The target is an ArnR1-like winged helix-turn-helix domain-containing protein from a Nitrososphaeraceae archaeon.

Target sequence: MEVPGKHVKIIRHRGPHRENYEIVNDILQFVASKYNCNRAEVTFAASLTYGQQKRYMGFLTHMGLILISSESDYFKGYEISQLGRKYLQVFAEIEDDLRPAG

Starting nanobody, numbered sequentially rather than by an antibody scheme: QVQLQESGGGLVQAGGSLRLSCAASGSGFIFPGMGWYRQAPGKEREFVATIDLVGSTNYADSVKGRFTISRDNAKNTVYLQMNSLKPEDTAVYYCAVTAFNPRDIFNPKTYWGQGTQVTVSS

Here is the predicted structure of the unmutated complex.
Amino acid sequence: MEVPGKHVKIIRHRGPHRENYEIVNDILQFVASKYNCNRAEVTFAASLTYGQQKRYMGFLTHMGLILISSESDYFKGYEISQLGRKYLQVFAEIEDDLRPAG
Amino acid sequence: QVQLQESGGGLVQAGGSLRLSCAASGSGFIFPGMGWYRQAPGKEREFVATIDLVGSTNYADSVKGRFTISRDNAKNTVYLQMNSLKPEDTAVYYCAVTAFNPRDIFNPKTYWGQGTQVTVSS
């Protein structure tokens, strides 16, 4: 039975572990698809461990790739920034470039 | 790798104008911030202006109202329009860009140009 909301195509071509840039891409793809999403939704959609969630959500917010769109004592929602959209654009261009297969 | 190509410096009379350009290149790099710094002989390098990807700017107080920073995101080029130049603006002007590549997002770096001389005569 498929879990609702999980729609991430991950790293079938590069082995079982995602590179840092693939994890960022997965996060940003989801944040771009749903305005004001929360950390739990991102964690599920991008298949993040708790360690990855803490590391990447903090880093992406600090760097300005994602923005806090709303916040209260019980809720923090995210949206993608223009810098985050530029990341997705450049990632798509790099994905078409040749990478060493290893 | 990131390369910066600066141009536009020179000698100008007080009250005149110059326009500096700095083109950043590097396959797969993103440039969130671009800016200008300057260093006069015997002084420390000082901030002049910055501009981010969405056009938000900051200026040093000494240049507000006289200098305008802008950028062309299609060309990854930052410009500094310098009007009403004064002898105290004489310095080497350095382009600075913050850059990262998605493949190494946790290691963003600041890159500096070689500098271009601006000399304002009385």

All structures and outcomes here are computed predictions, not laboratory measurements.

If I had to sum up the prediction for F106→I in a word, it'd be worse. In the starting binder, this CDR3 phenylalanine lies against the target's N20, R55, Y56 and F59, whereas the mutant cannot be placed reliably. Isoleucine is also hydrophobic, but it branches close to the backbone and may be the wrong shape for this patch. The starting design remains the template, the best design so far and the basis for the next mutant.

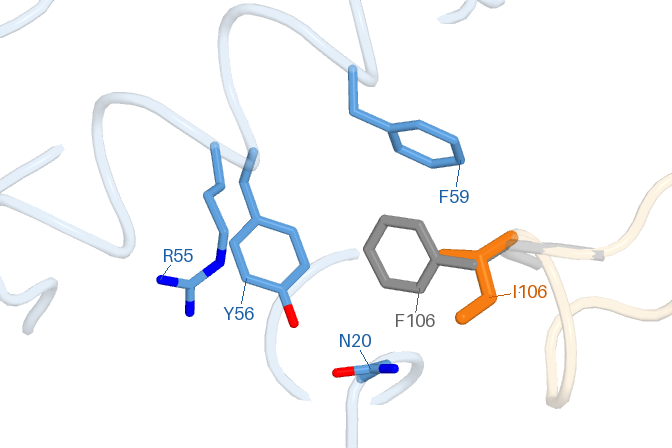
F106→I beside target N20, R55, Y56 and F59, with the old side chain in gray, the new one in orange and the target's residues in blue. Throughout, dashed lines are the polar contacts of just the one model drawn; a bond that most other predictions lack is treated as absent in the text.

With N101→V/I105→P/P108→V, all in CDR3, predicted binding holds steady. Position 101 loses a faint contact with target I94, and position 108 loosens against target M63. Proline at 105 keeps the target's V24 and F59 while trading Y87 for N20 and Y21. Nearby, binder P102 gains a backbone hydrogen bond to target Y87 and a contact with F91. Gains and losses may cancel, and the template is unchanged.

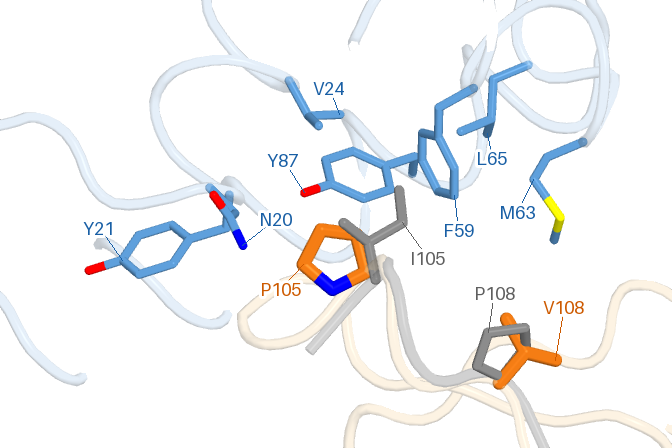
I105→P/P108→V among target N20, Y21, V24, F59, M63 and Y87.

Introducing F106→Y is predicted to lower binding to the target. The ring survives, yet its seat against target N20, R55, Y56 and F59 gives way to an uncertain binding mode. The added hydroxyl may be hard to fit or costly to bury there. The template keeps phenylalanine.

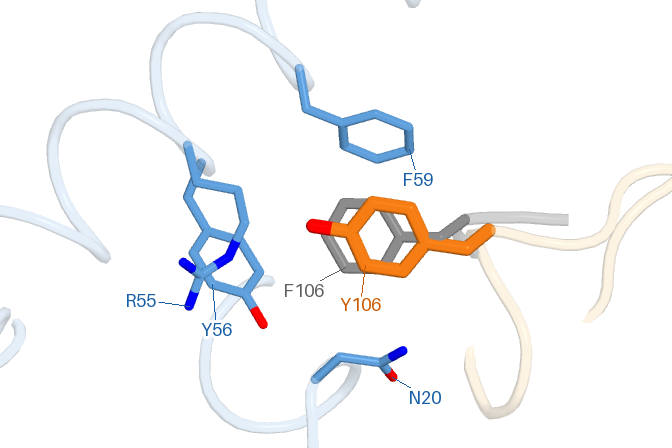
F106→Y with target N20, R55, Y56 and F59.

Summed up in a word, the prediction for G28→K is neutral. The CDR1 glycine only grazes target V90 and I94, while lysine rests on I94 and forms a salt bridge with D97. Binder P102 and I105 pick up target F91 and L65 respectively, but binder F106 loses target R55. An exposed salt bridge often earns little because both charges are already well hydrated, which may apply here. The change is not kept.

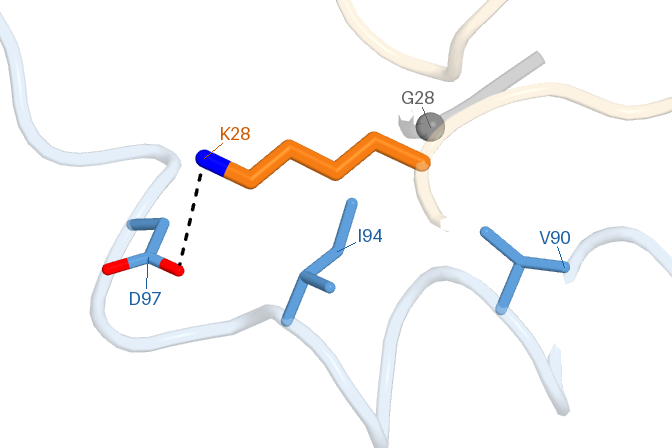
G28→K near target V90, I94 and D97.

With F106→N, predicted binding weakens sharply. A small polar amide replaces the ring that covers target N20, R55, Y56 and F59, and no dependable complex emerges. This is a larger setback than with isoleucine or tyrosine, suggesting that the site needs a substantial nonpolar surface. Binder F106 stays.

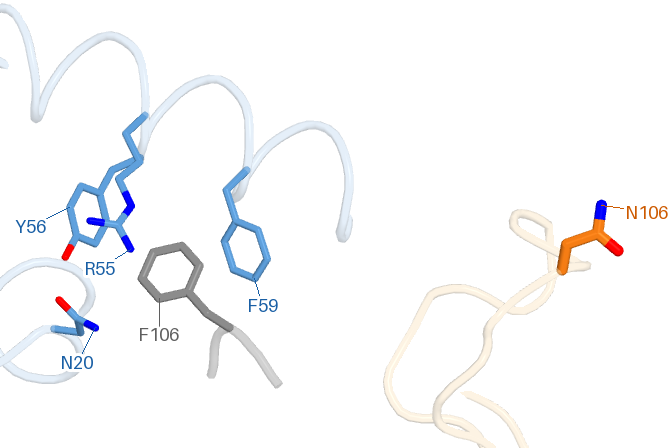
F106→N, laid onto the earlier design's pose, with target N20, R55, Y56 and F59.

Introducing S27→R/L53→I/F106→L is expected to leave binding intact. In CDR1, arginine forms a salt bridge with target D97 where serine has no lasting partner. In CDR2, position 53 keeps target L83 but loses K86, and leucine at 106 holds target N20 and F59 while giving up R55 and Y56. Leucine may be a passable substitute for the ring, or the salt bridge may hide its cost. None of these changes is carried forward.

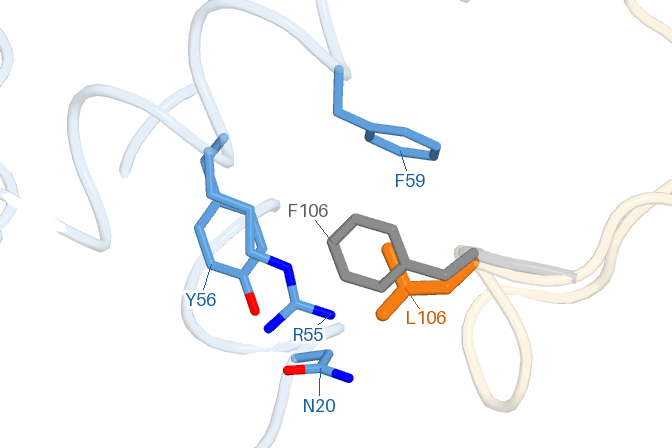
F106→L against target N20, R55, Y56 and F59.

My one-word summary of the prediction for V54→F would be worse. The CDR2 valine sits against target Q82, and with phenylalanine the binder has no well-defined position. A bulky ring may be too much beside this polar residue, though there are no reliable new contacts to confirm that. The template keeps valine.

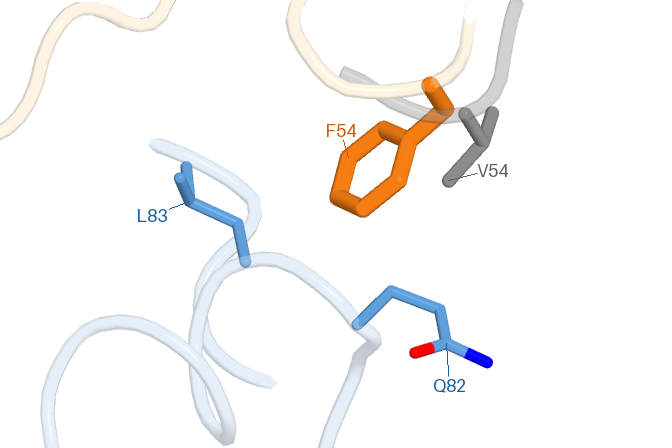
V54→F next to target Q82 and L83.

With V54→T, modelled binding stays about level. Threonine has nearly the shape of valine, with a hydroxyl in place of a methyl, and it only brushes target Q82. Since loosening that contact costs nothing evident, size may matter more than hydrophobicity at this position. The template stands.

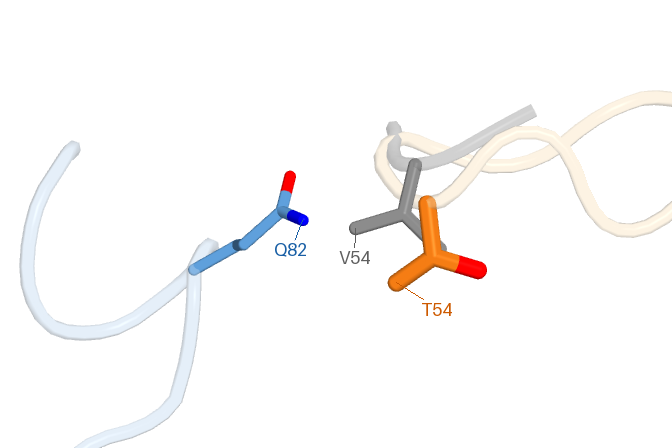
V54→T next to target Q82.

Introducing I105→Y is predicted to lower binding greatly. The CDR3 isoleucine nestles among target V24, F59 and Y87, but the mutant yields no trustworthy arrangement. Proline is tolerated here in combination with other changes, so the likely trouble is fitting a long, rigid, polar-tipped side chain into a confined hydrophobic space. The change is dropped.

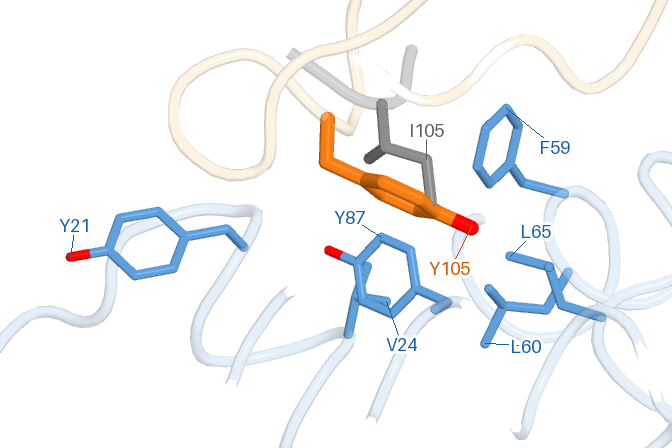
I105→Y among target Y21, V24, F59, L60, L65 and Y87.

If I had to give the prediction for P102→L one word, it'd be better. Leucine keeps the proline's contacts with target Y87, V90 and I94 and also reaches F91, while binder I105 shifts from target Y87 to N20. The longer aliphatic side chain probably fills this hydrophobic helix face more fully, and removing proline may also let CDR3 adjust. This mutant becomes the template.

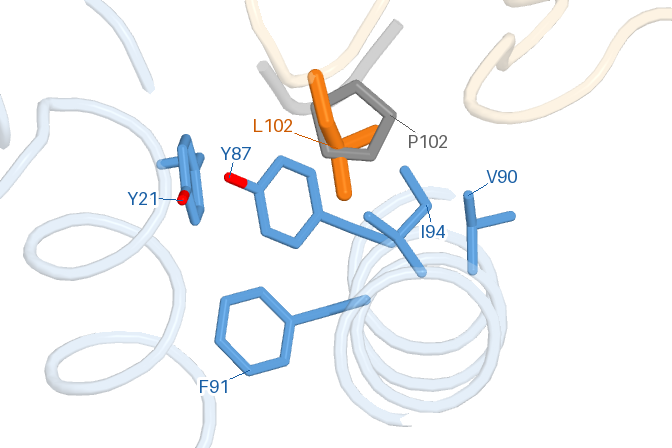
P102→L with target Y21, Y87, V90, F91 and I94.

With I30→R/P32→V/F100→L, computed binding falls steeply. In the template's CDR1, I30 lies across target K86, Y87 and V90, and P32 meets target L83. In CDR3, F100 touches target M63 and Y87. The mutant has no credible placement. Putting arginine on a largely nonpolar patch beside a lysine is a plausible cause, but the changes arrive together and none can be singled out. All are discarded.

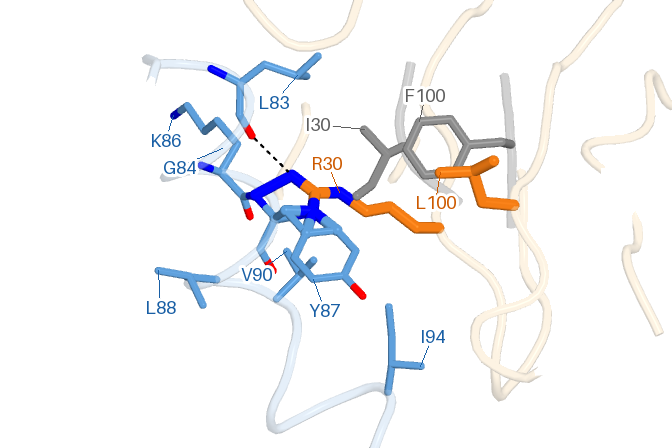
I30→R/F100→L with target residues including L83, K86, Y87, V90 and I94.

Introducing G28→D is expected to reduce binding. Aspartate settles against target I94, where glycine only skims V90 and I94. Binder F100 loses target Y87, and binder I105 moves back from target N20 to Y87. A carboxylate may be unwelcome against a hydrophobic residue and near target D97, or the loop may depend on glycine's flexibility. Glycine stays.

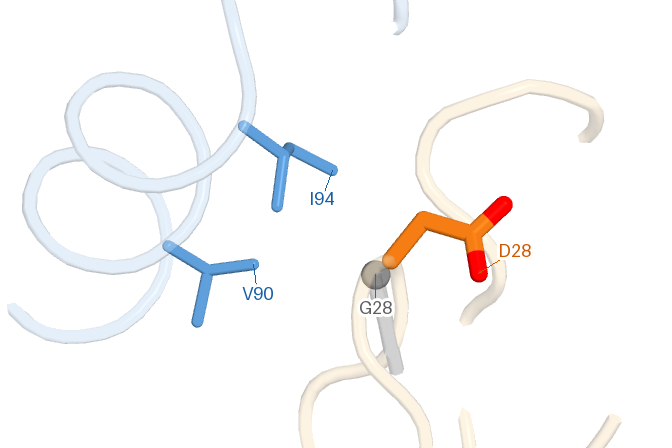
G28→D near target V90 and I94.

For F100→M, the prediction in a word is better. Phenylalanine contacts target M63 and Y87, whereas methionine keeps M63, leaves Y87 and reaches F59 and L65. A flexible, unbranched side chain can presumably follow this nonpolar surface more closely than a flat ring can. The change joins P102→L in the template.

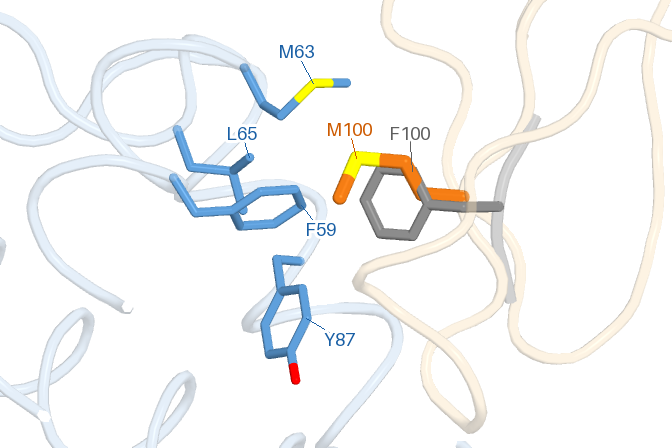
F100→M among target F59, M63, L65 and Y87.

With F31→W, predicted binding improves. The CDR1 phenylalanine makes only glancing contact with target L83, and tryptophan has no consistent target contact at all, so the contacts do not explain the gain. The larger ring might support the binder's own loops, but that is conjecture. The template takes up the change.

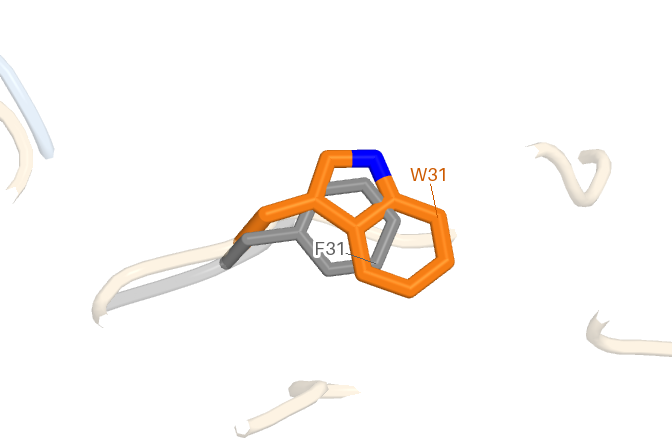
F31→W, with no target residue close enough to be drawn.

Introducing L102→I is predicted to leave binding much as it is. Isoleucine retains the leucine's contacts with target Y87, V90 and F91 and adds I94, which leucine no longer reaches in the current template. Either isomer seems to supply enough hydrophobic bulk for this helix face. The template keeps leucine.

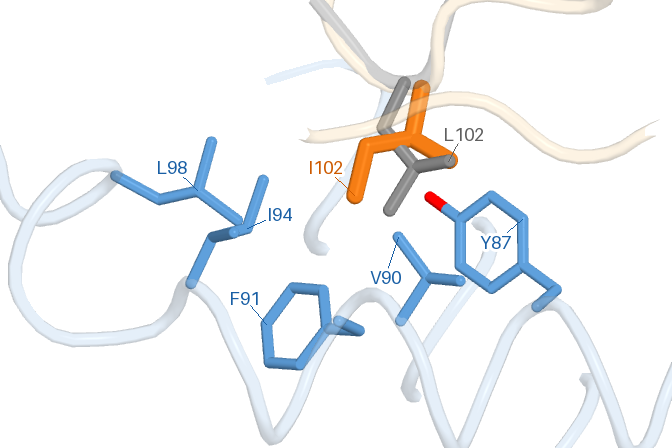
L102→I with target Y87, V90, F91, I94 and L98.

If I had to sum up I105→V in a word, the computed verdict would be neutral. In this template, isoleucine rests on target Y87, and valine keeps that contact while adding N20 and Y21. The site appears to accept a smaller nonpolar side chain, although the extra neighbours bring no evident benefit. Isoleucine stays.

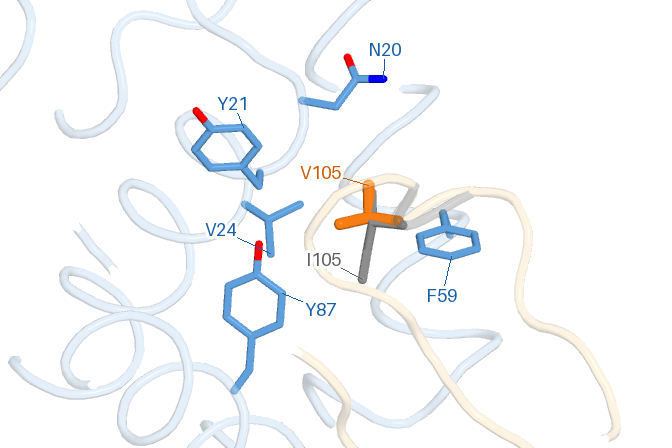
I105→V among target N20, Y21, V24, F59 and Y87.

With L53→A/V54→D/L102→I, modelled binding strengthens. Alanine at 53 keeps target L83 but releases Q82, and aspartate at 54 touches Q82 more lightly than valine does. Position 102 holds target Y87 and F91 and exchanges V90 for I94. Elsewhere, binder I30, P32 and I105 gain target L65, M63 and V24 respectively.

Because L102→I alone is neutral on the same template, the gain probably involves the CDR2 changes, by themselves or in concert with it. A less bulky CDR2 may let the other loops settle closer. The whole mutant becomes the template.

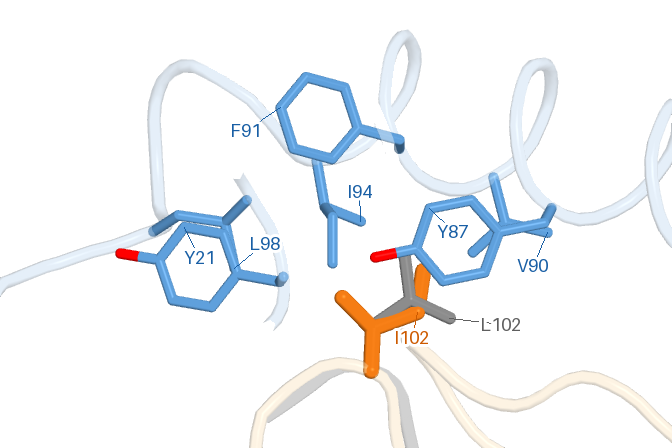
L102→I with target Y21, Y87, V90, F91, I94 and L98.

Introducing G28→K into this template is predicted to lower binding. Lysine again lies against target I94, replacing glycine's faint contacts with V90 and I94, but this time it forms no salt bridge with D97. That bridge may have offset a cost of replacing glycine in the starting design. A change that is neutral in one background need not be so in another, and this one is dropped.

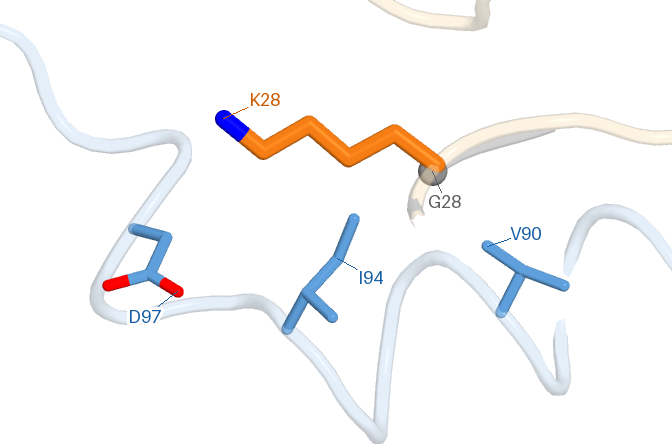
G28→K beside target V90, I94 and D97.

In a word, the prediction for F29→I/R103→M/F106→Y is worse. Position 29 in CDR1 stays at the fringe of target V90. Methionine at 103 in CDR3 keeps target L98 and adds Y21, but loses the arginine's hydrogen bond to the backbone of target D97. Tyrosine at 106 retains only target F59, giving up N20, R55 and Y56.

Binder I102 gains a backbone hydrogen bond to target Y87 and binder I105 gains target F59, while binder I30, P32 and M100 lose target L65, M63 and F59 respectively. F106→Y is a reasonable suspect, given its earlier result alone, but the other changes may contribute. The template is unchanged.

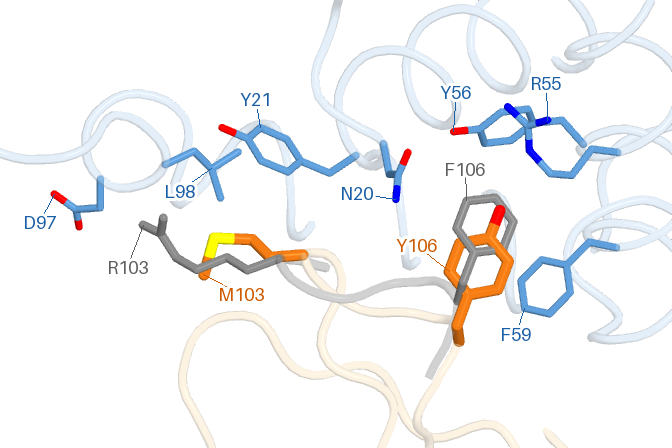
R103→M/F106→Y with target N20, Y21, R55, Y56, F59, D97 and L98.

The best design overall carries F31→W/L53→A/V54→D/F100→M/P102→I. It is predicted to bind far better than the starting nanobody, and its interface is modelled with confidence.

Final sequence: QVQLQESGGGLVQAGGSLRLSCAASGSGFIWPGMGWYRQAPGKEREFVATIDADGSTNYADSVKGRFTISRDNAKNTVYLQMNSLKPEDTAVYYCAVTAMNIRDIFNPKTYWGQGTQVTVSS

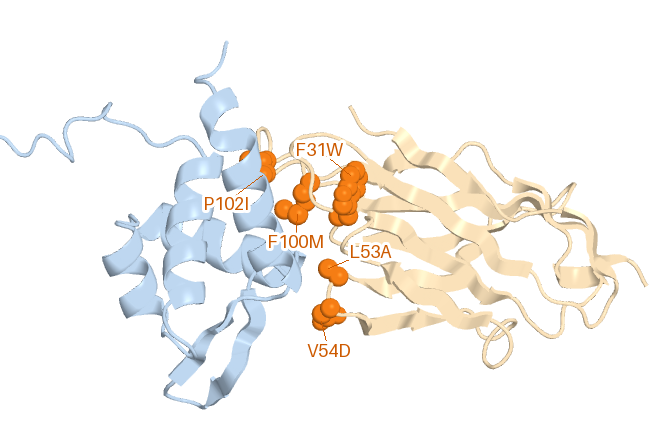
The whole final complex, with the target in pale blue, the binder in pale orange and the side chains that differ from the start as orange spheres.

Against this target, the predictions favor a CDR3 whose hydrophobic side chains are matched to the surface in shape as well as size. That means flexible methionine at 100 for target F59, M63 and L65, and leucine or isoleucine at 102 for the helix face around target Y87, F91 and I94. Position 105 suits a compact residue such as isoleucine or valine near target V24 and Y87. Position 106 favors phenylalanine against target N20, R55, Y56 and F59, with leucine tolerated in the one combination tried. Binder P108 adds cover over target F59 and M63, and binder R103 bonds to the backbone of target D97, though neither is tested alone.

In CDR1, the favored design keeps nonpolar I30 and P32 around target L83, with I30 extending to target L65, K86, Y87 and V90. It also has glycine at 28 and tryptophan at 31, the latter for reasons the contacts leave open. CDR2 seems to need little bulk, with alanine at 53 and aspartate at 54 supported as part of a combined change.

The predictions argue against large aromatics at 54 or 105, against isoleucine, tyrosine or asparagine at 106, and against the combination I30→R/P32→V/F100→L. A charge at 28 is neutral at best, and neither mutant that adds a salt bridge to target D97 comes out ahead. The predicted gains that the contacts explain most clearly come from a closer nonpolar fit.